Minibinder variants against a phage protein from Enterobacterales

The target was a phage protein from Enterobacterales, or possibly one domain of it.

Target sequence: MARRQKKNAPSIVATITGKITVFPKRIKCQTGKVMAVATMQAQSDKRSDYPLRVVGFDEMALSVMLLQKDQVITVTGKASYWQGYQLAVSSIAQ

Starting binder sequence: DNEYPALPYKSSKEAMKRLKPGYAAILVRDKNGQRTAVYVPKSELDEFVAEFEGSPKYEVVEVLEN

The predicted pose of the binder on its target:
Amino acid sequence: MARRQKKNAPSIVATITGKITVFPKRIKCQTGKVMAVATMQAQSDKRSDYPLRVVGFDEMALSVMLLQKDQVITVTGKASYWQGYQLAVSSIAQ
Amino acid sequence: DNEYPALPYKSSKEAMKRLKPGYAAILVRDKNGQRTAVYVPKSELDEFVAEFEGSPKYEVVEVLEN
């Protein structure tokens, strides 16, 4: 079990498969940090597919920018909620 | 926020045909040999080329402009 409640809690790592629905967008923060955002229609065993914001920082931002509309991918990363579900990705598999 | 279309390509001619006014194309190859054209606004071209060239994951094969 990878989840640890005593360190940097509470971070949930999720692996989600879905189809990219829009071209990536890029945001350059005032600090110089770079991020890219794509949206997927995420698959779920328990409910209808749902929109998920796939967020990549720094090096992962480049990988997110290479995502293609209608591509089906599997992403792993830290899940959170901010105006909808989002995942800060650590890896992308096609 | 701008959108940055990414599309697979087989040749520079194919990628050039997709080029829209105000955009440039960065043709990149990953470790598996997968070739992708990323279309960026011309005003952001140098920044993106530097980012891709600095990445250990990607090689910039060619940059296309009208």

All structures and effects on binding below were computed, from a structure prediction model's assessment of the interface, and none was measured.

1. A6K was predicted to be harmful. Ala6, in the binder's first strand, had rested against target Leu66, and with lysine there the model could not place the binder reliably. A long, charged side chain probably suited that hydrophobic spot less well than a methyl group. The starting sequence remained the working design.

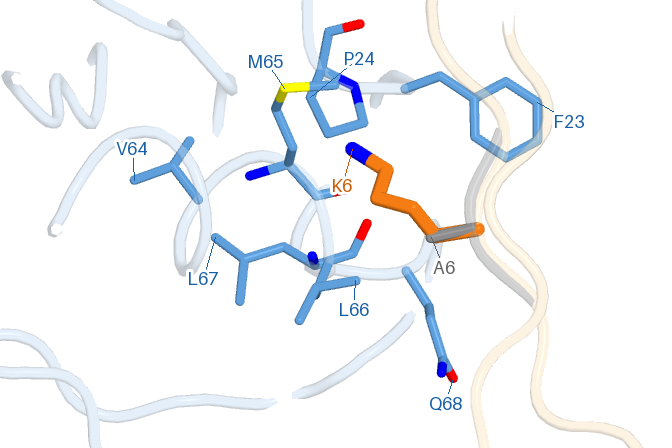
A6K overlaid on the earlier pose near target Met65, Leu66 and Gln68, with the old side chain in gray, the new one in orange and target residues in blue. Dashes in these pictures mark polar contacts in a single prediction; the text follows the consensus of the predictions, so the two can differ.

2. V38F scored above the working design and replaced it. Val38, in the binder's third strand, had only grazed target Met65 and Leu66, whereas phenylalanine packed against both. The larger ring appeared to fill a hydrophobic gap, outweighing the contacts lost between binder Pro5 and target Phe23, and between binder Val28 and Thr36 and target Leu66.

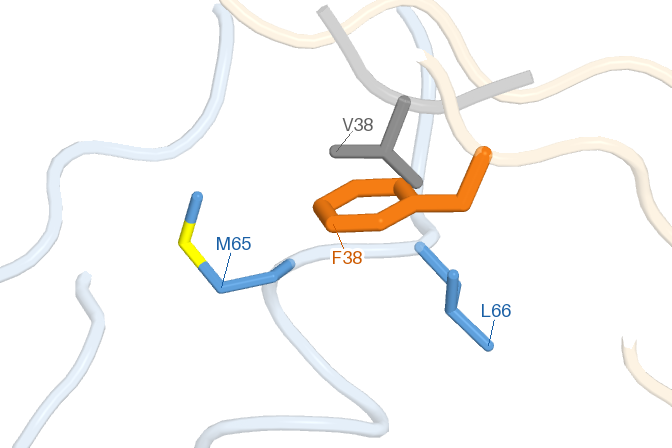
V38F beside target Met65 and Leu66.

3. F38Y was computed to be strongly unfavorable. Binder Phe38 had lain against target Met65 and Leu66, but the tyrosine mutant had no dependable binding mode. The added hydroxyl may have been pushed into a nonpolar patch without a hydrogen-bond partner. Phenylalanine was kept.

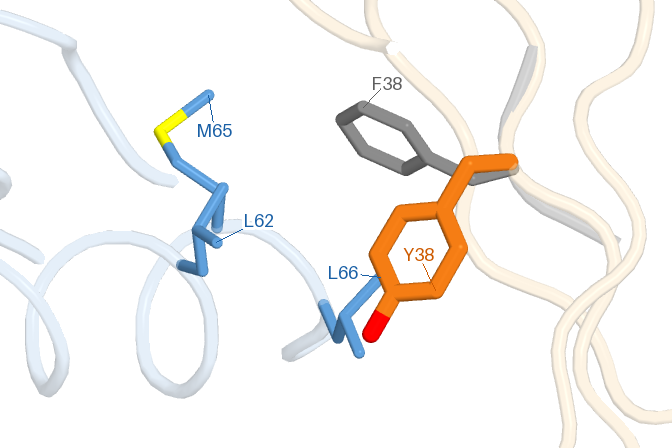
F38Y superimposed on the earlier pose, with target Leu62, Met65 and Leu66.

4. K57T was predicted to be helpful and was carried forward. In the loop after the binder's second helix, Lys57 had leaned on target Glu59. Threonine hydrogen-bonded to that glutamate instead, and neighboring binder Tyr58 gained packing against target Ser63. Removing lysine may have let the loop sit better along the target helix.

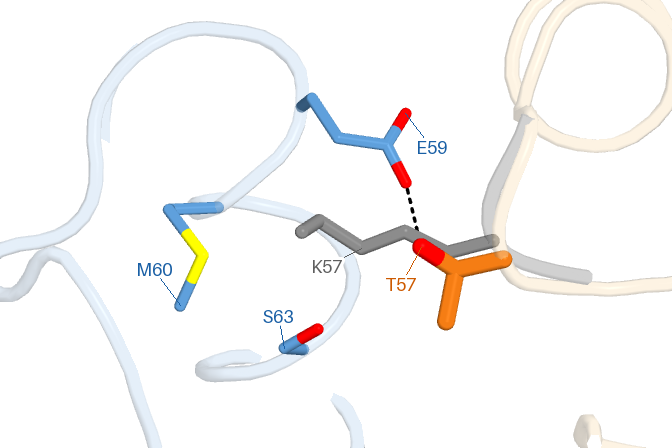
K57T with target Glu59, Met60 and Ser63.

5. F52Y scored far below the working design and was set aside. Phe52, in the binder's second helix, had covered target Leu62 and Leu66, and the mutant could not be positioned with confidence. With the surrounding side chains as they were, the extra hydroxyl may have lacked room or a polar partner.

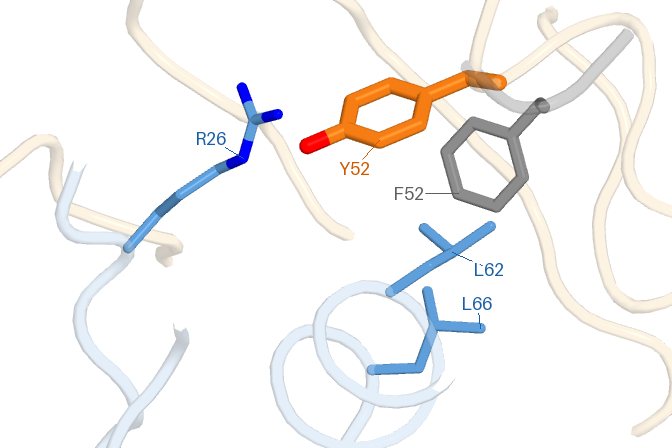
F52Y among target Arg26, Leu62 and Leu66.

6. The reversion F38V was predicted to be very harmful. Binder Val38 scarcely reached target Met65 and Leu66, where the ring had packed. Other contacts shifted too: binder Tyr4 gained a backbone hydrogen bond with target Pro24, while binder Glu51 lost its packing on target Leu62. The result supported a need for nonpolar bulk here, and Phe38 stayed.

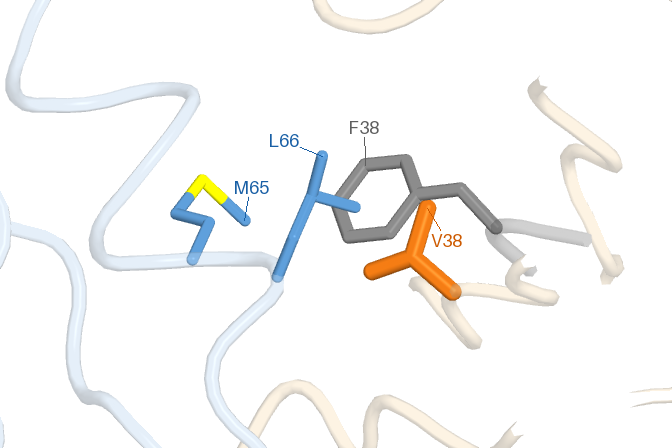
F38V facing target Met65 and Leu66.

7. T57R was predicted to be harmless, scoring about level with the working design, which kept threonine. The hydrogen bond from binder Thr57 to target Glu59 gave way to arginine packing against target Met60. That bond therefore seemed replaceable, and the contacts did not explain why arginine was tolerated when the similarly charged lysine had trailed threonine.

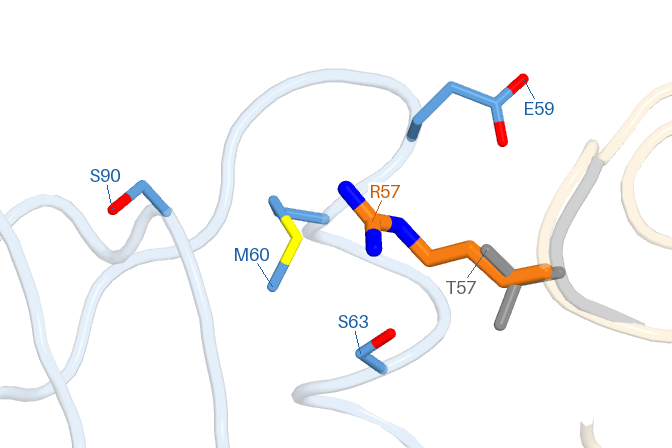
T57R near target Glu59, Met60 and Ser63.

8. F48I+F52Y was computed to be favorable, and the double mutant became the working design. In the binder's second helix, Ile48 packed against target Arg26 as Phe48 had. Tyr52 kept the ring contacts with target Leu62 and Leu66 and added a hydrogen bond to the Leu62 backbone. Among other shifts, binder Pro5 returned to target Phe23 and binder Val28 to target Leu66. Since F52Y alone had scored poorly, the smaller residue at 48 may have given tyrosine room to satisfy its hydroxyl. F48I was not tried alone, so its separate contribution was unknown.

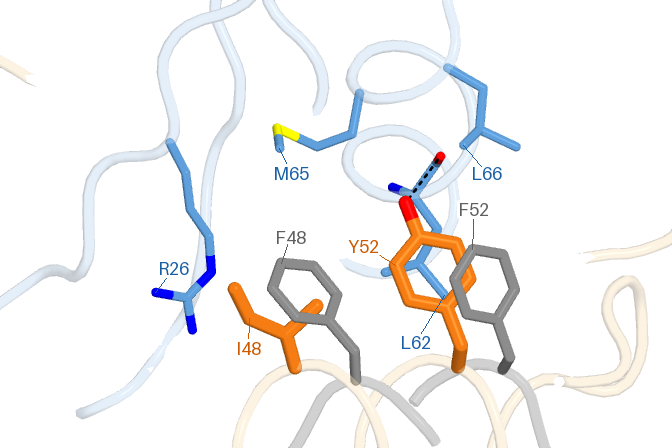
F48I+F52Y with target Arg26, Leu62, Met65 and Leu66.

9. E51F scored far below the working design and was dropped. Glu51, in the binder's second helix, had formed a salt bridge with target Arg26, and the mutant yielded no trustworthy complex. Phenylalanine could not replace that charge pairing, which was the likely cost.

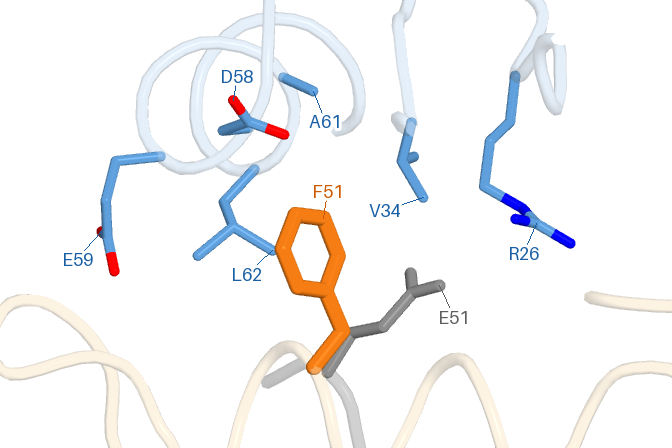
E51F near target Arg26, Val34 and Leu62.

10. S55N was computed to be highly unfavorable. Binder Ser55, in the loop following the second helix, had hydrogen-bonded to target Glu59, while asparagine left the binder's placement uncertain. An amide can also donate hydrogen bonds, but its longer reach probably did not fit this spacing. Serine was retained.

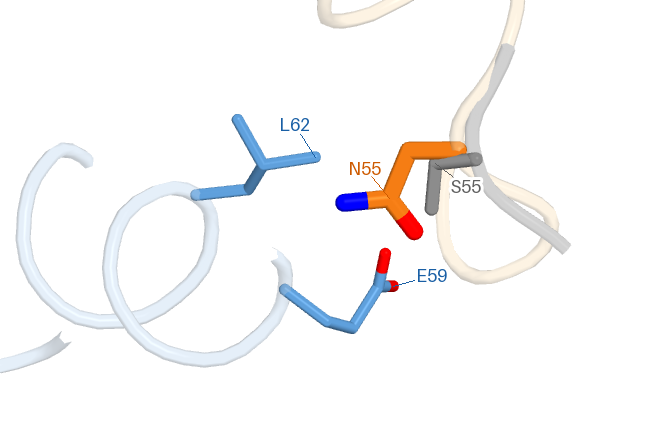
S55N laid over the earlier pose, beside target Glu59 and Leu62.

11. L7Y was predicted to be helpful and joined the working design. Leu7, in the binder's first strand, had merely brushed target Gln68, whereas tyrosine packed against target Phe23. Pairing two aromatic rings plausibly turned an underused position into a useful contact with that target loop.

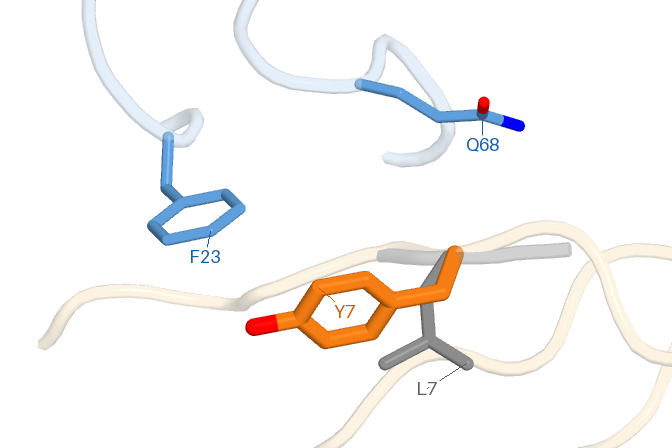
L7Y with target Phe23 and Gln68.

12. E3D+E51R scored far below the working design, and neither mutation was kept. Glu3, in the binder's N-terminal loop, had made only glancing contact with target Phe23 and Pro24, while binder Glu51 had paired with target Arg26. No convincing arrangement emerged for the mutant. Repulsion between the new arginine and target Arg26 was the likelier cause, consistent with E51F, although the two mutations were not separated.

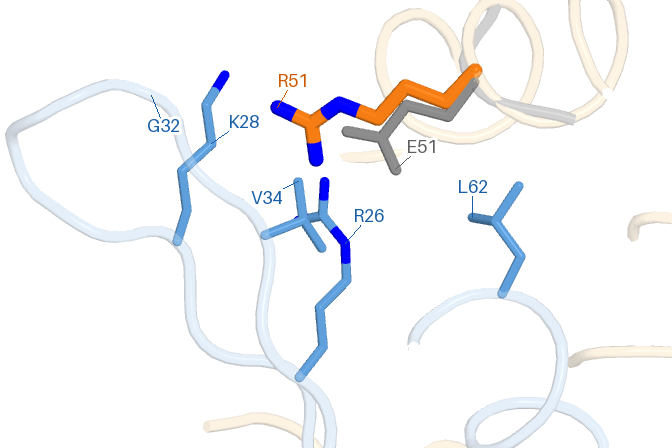
E51R mapped onto the earlier pose, near target Arg26, Lys28 and Val34.

13. T57F was computed to be roughly neutral, so threonine stayed. Binder Phe57 lay against target Glu59 in place of the hydrogen bond, and binder Tyr58 lost its packing on target Ser63. Three quite different side chains had now scored alike at this loop position, suggesting that neither contact gained with K57T was essential.

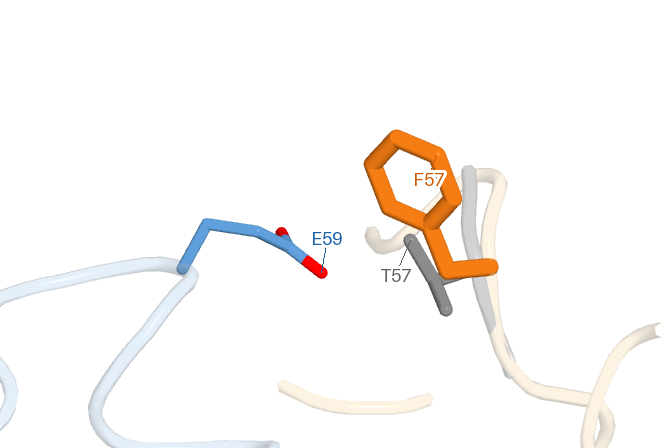
T57F next to target Glu59.

14. A6H was predicted to be very harmful and was discarded. Where binder Ala6 had touched target Leu66, histidine packed against target Gln68 and hydrogen-bonded to it through both side chain and backbone. However, binder Tyr7 lost target Phe23 and binder Pro8 lost target Gln68. Taken with A6K, this suggested that a large residue here displaced the first strand, at a cost that new hydrogen bonds could not repay.

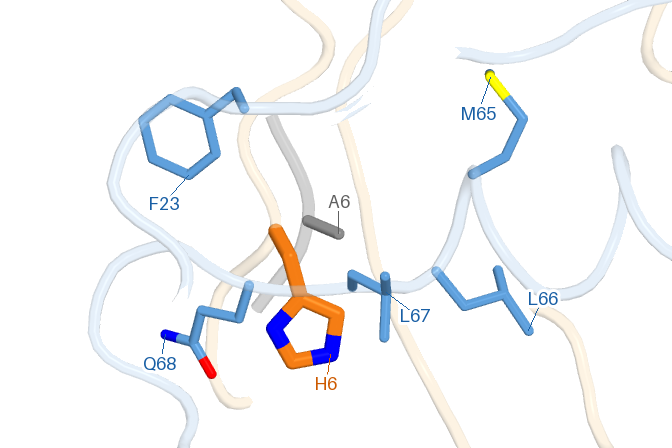
A6H among target Phe23, Leu66 and Gln68.

15. Y7N was computed to be strongly unfavorable. Binder Tyr7 had packed against target Phe23, but asparagine held no consistent contact. Binder Tyr4 also lost its backbone hydrogen bond with target Pro24 and its packing on target Lys25 and Arg26, although binder Phe38 gained target Met65. The small polar substitute seemed to loosen the whole N-terminal segment, and tyrosine was kept.

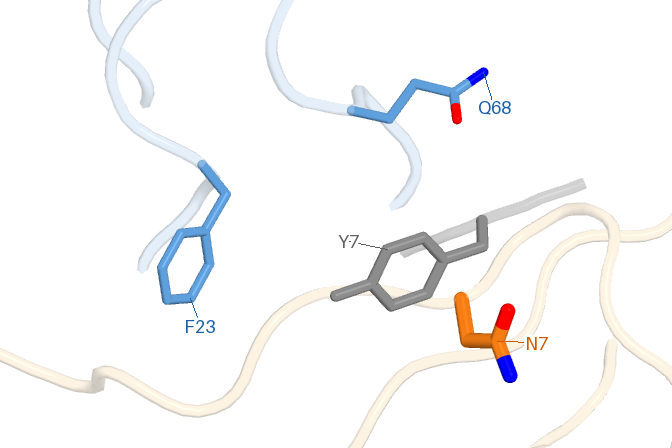
Y7N beside target Phe23 and Gln68.

16. Y52L+P56L scored far below the working design and was not adopted. Binder Tyr52 had packed against target Leu62 and Leu66 and bonded to the Leu62 backbone, while Pro56 in the adjoining binder loop had hardly met target Glu59. The model found no reliable fit for the mutant. Losing the ring and its hydroxyl may have been responsible, as may losing the proline's constraint on the loop.

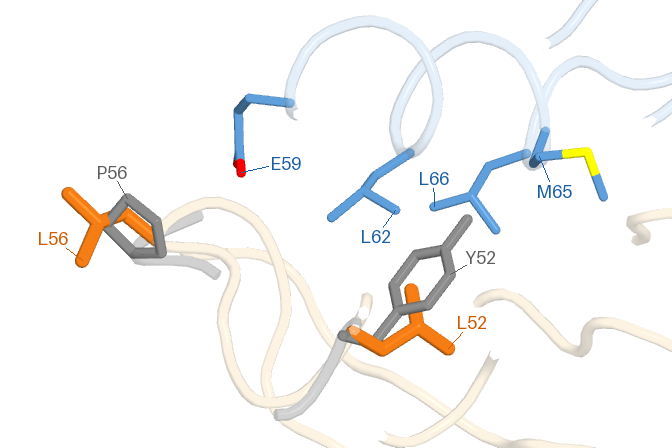
Y52L+P56L placed on the earlier pose, with target Glu59, Leu62, Met65 and Leu66.

The best design of the series was mutant 11, which carried L7Y+V38F+F48I+F52Y+K57T. It scored far above the start, and its interface was predicted with confidence.

Final binder sequence: DNEYPAYPYKSSKEAMKRLKPGYAAILVRDKNGQRTAFYVPKSELDEIVAEYEGSPTYEVVEVLEN

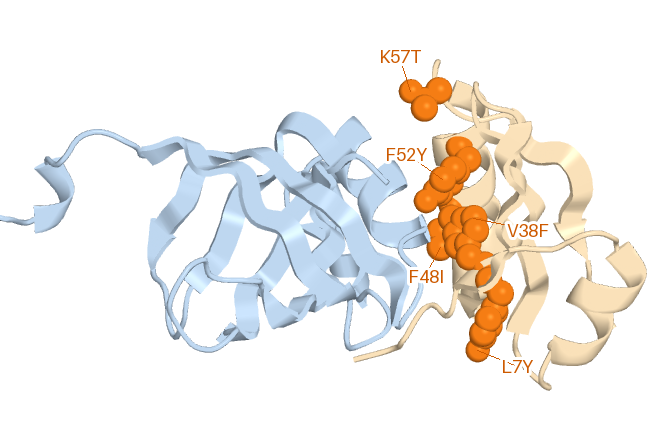
The whole final complex, with the target in pale blue, the binder in pale orange and side chains that differ from the start as orange spheres.

The predictions favored a binder that covered target Leu62 and Leu66 with aromatic rings, here Phe38, Tyr52 and Tyr58, supported by the smaller Ala6, Val28 and Thr36. Tyrosine at binder position 52 was favorable only alongside Ile48. At the neighboring target loop, they favored an aromatic residue at binder position 7 against target Phe23, with binder Tyr4 bonded backbone to backbone with target Pro24.

Among the polar contacts, the preferred design met target Arg26 with acidic Glu44, Glu47 and Glu51, and binder Glu47 also reached target Lys28. Target Glu59 was best served by a short hydroxyl side chain at binder position 55, while position 57 accepted threonine, arginine or phenylalanine more readily than lysine. In the binder, the predictions argued against bulk at 6, a small polar residue at 7, valine or tyrosine at 38, loss of the acid at 51, asparagine at 55, and paired leucines at 52 and 56.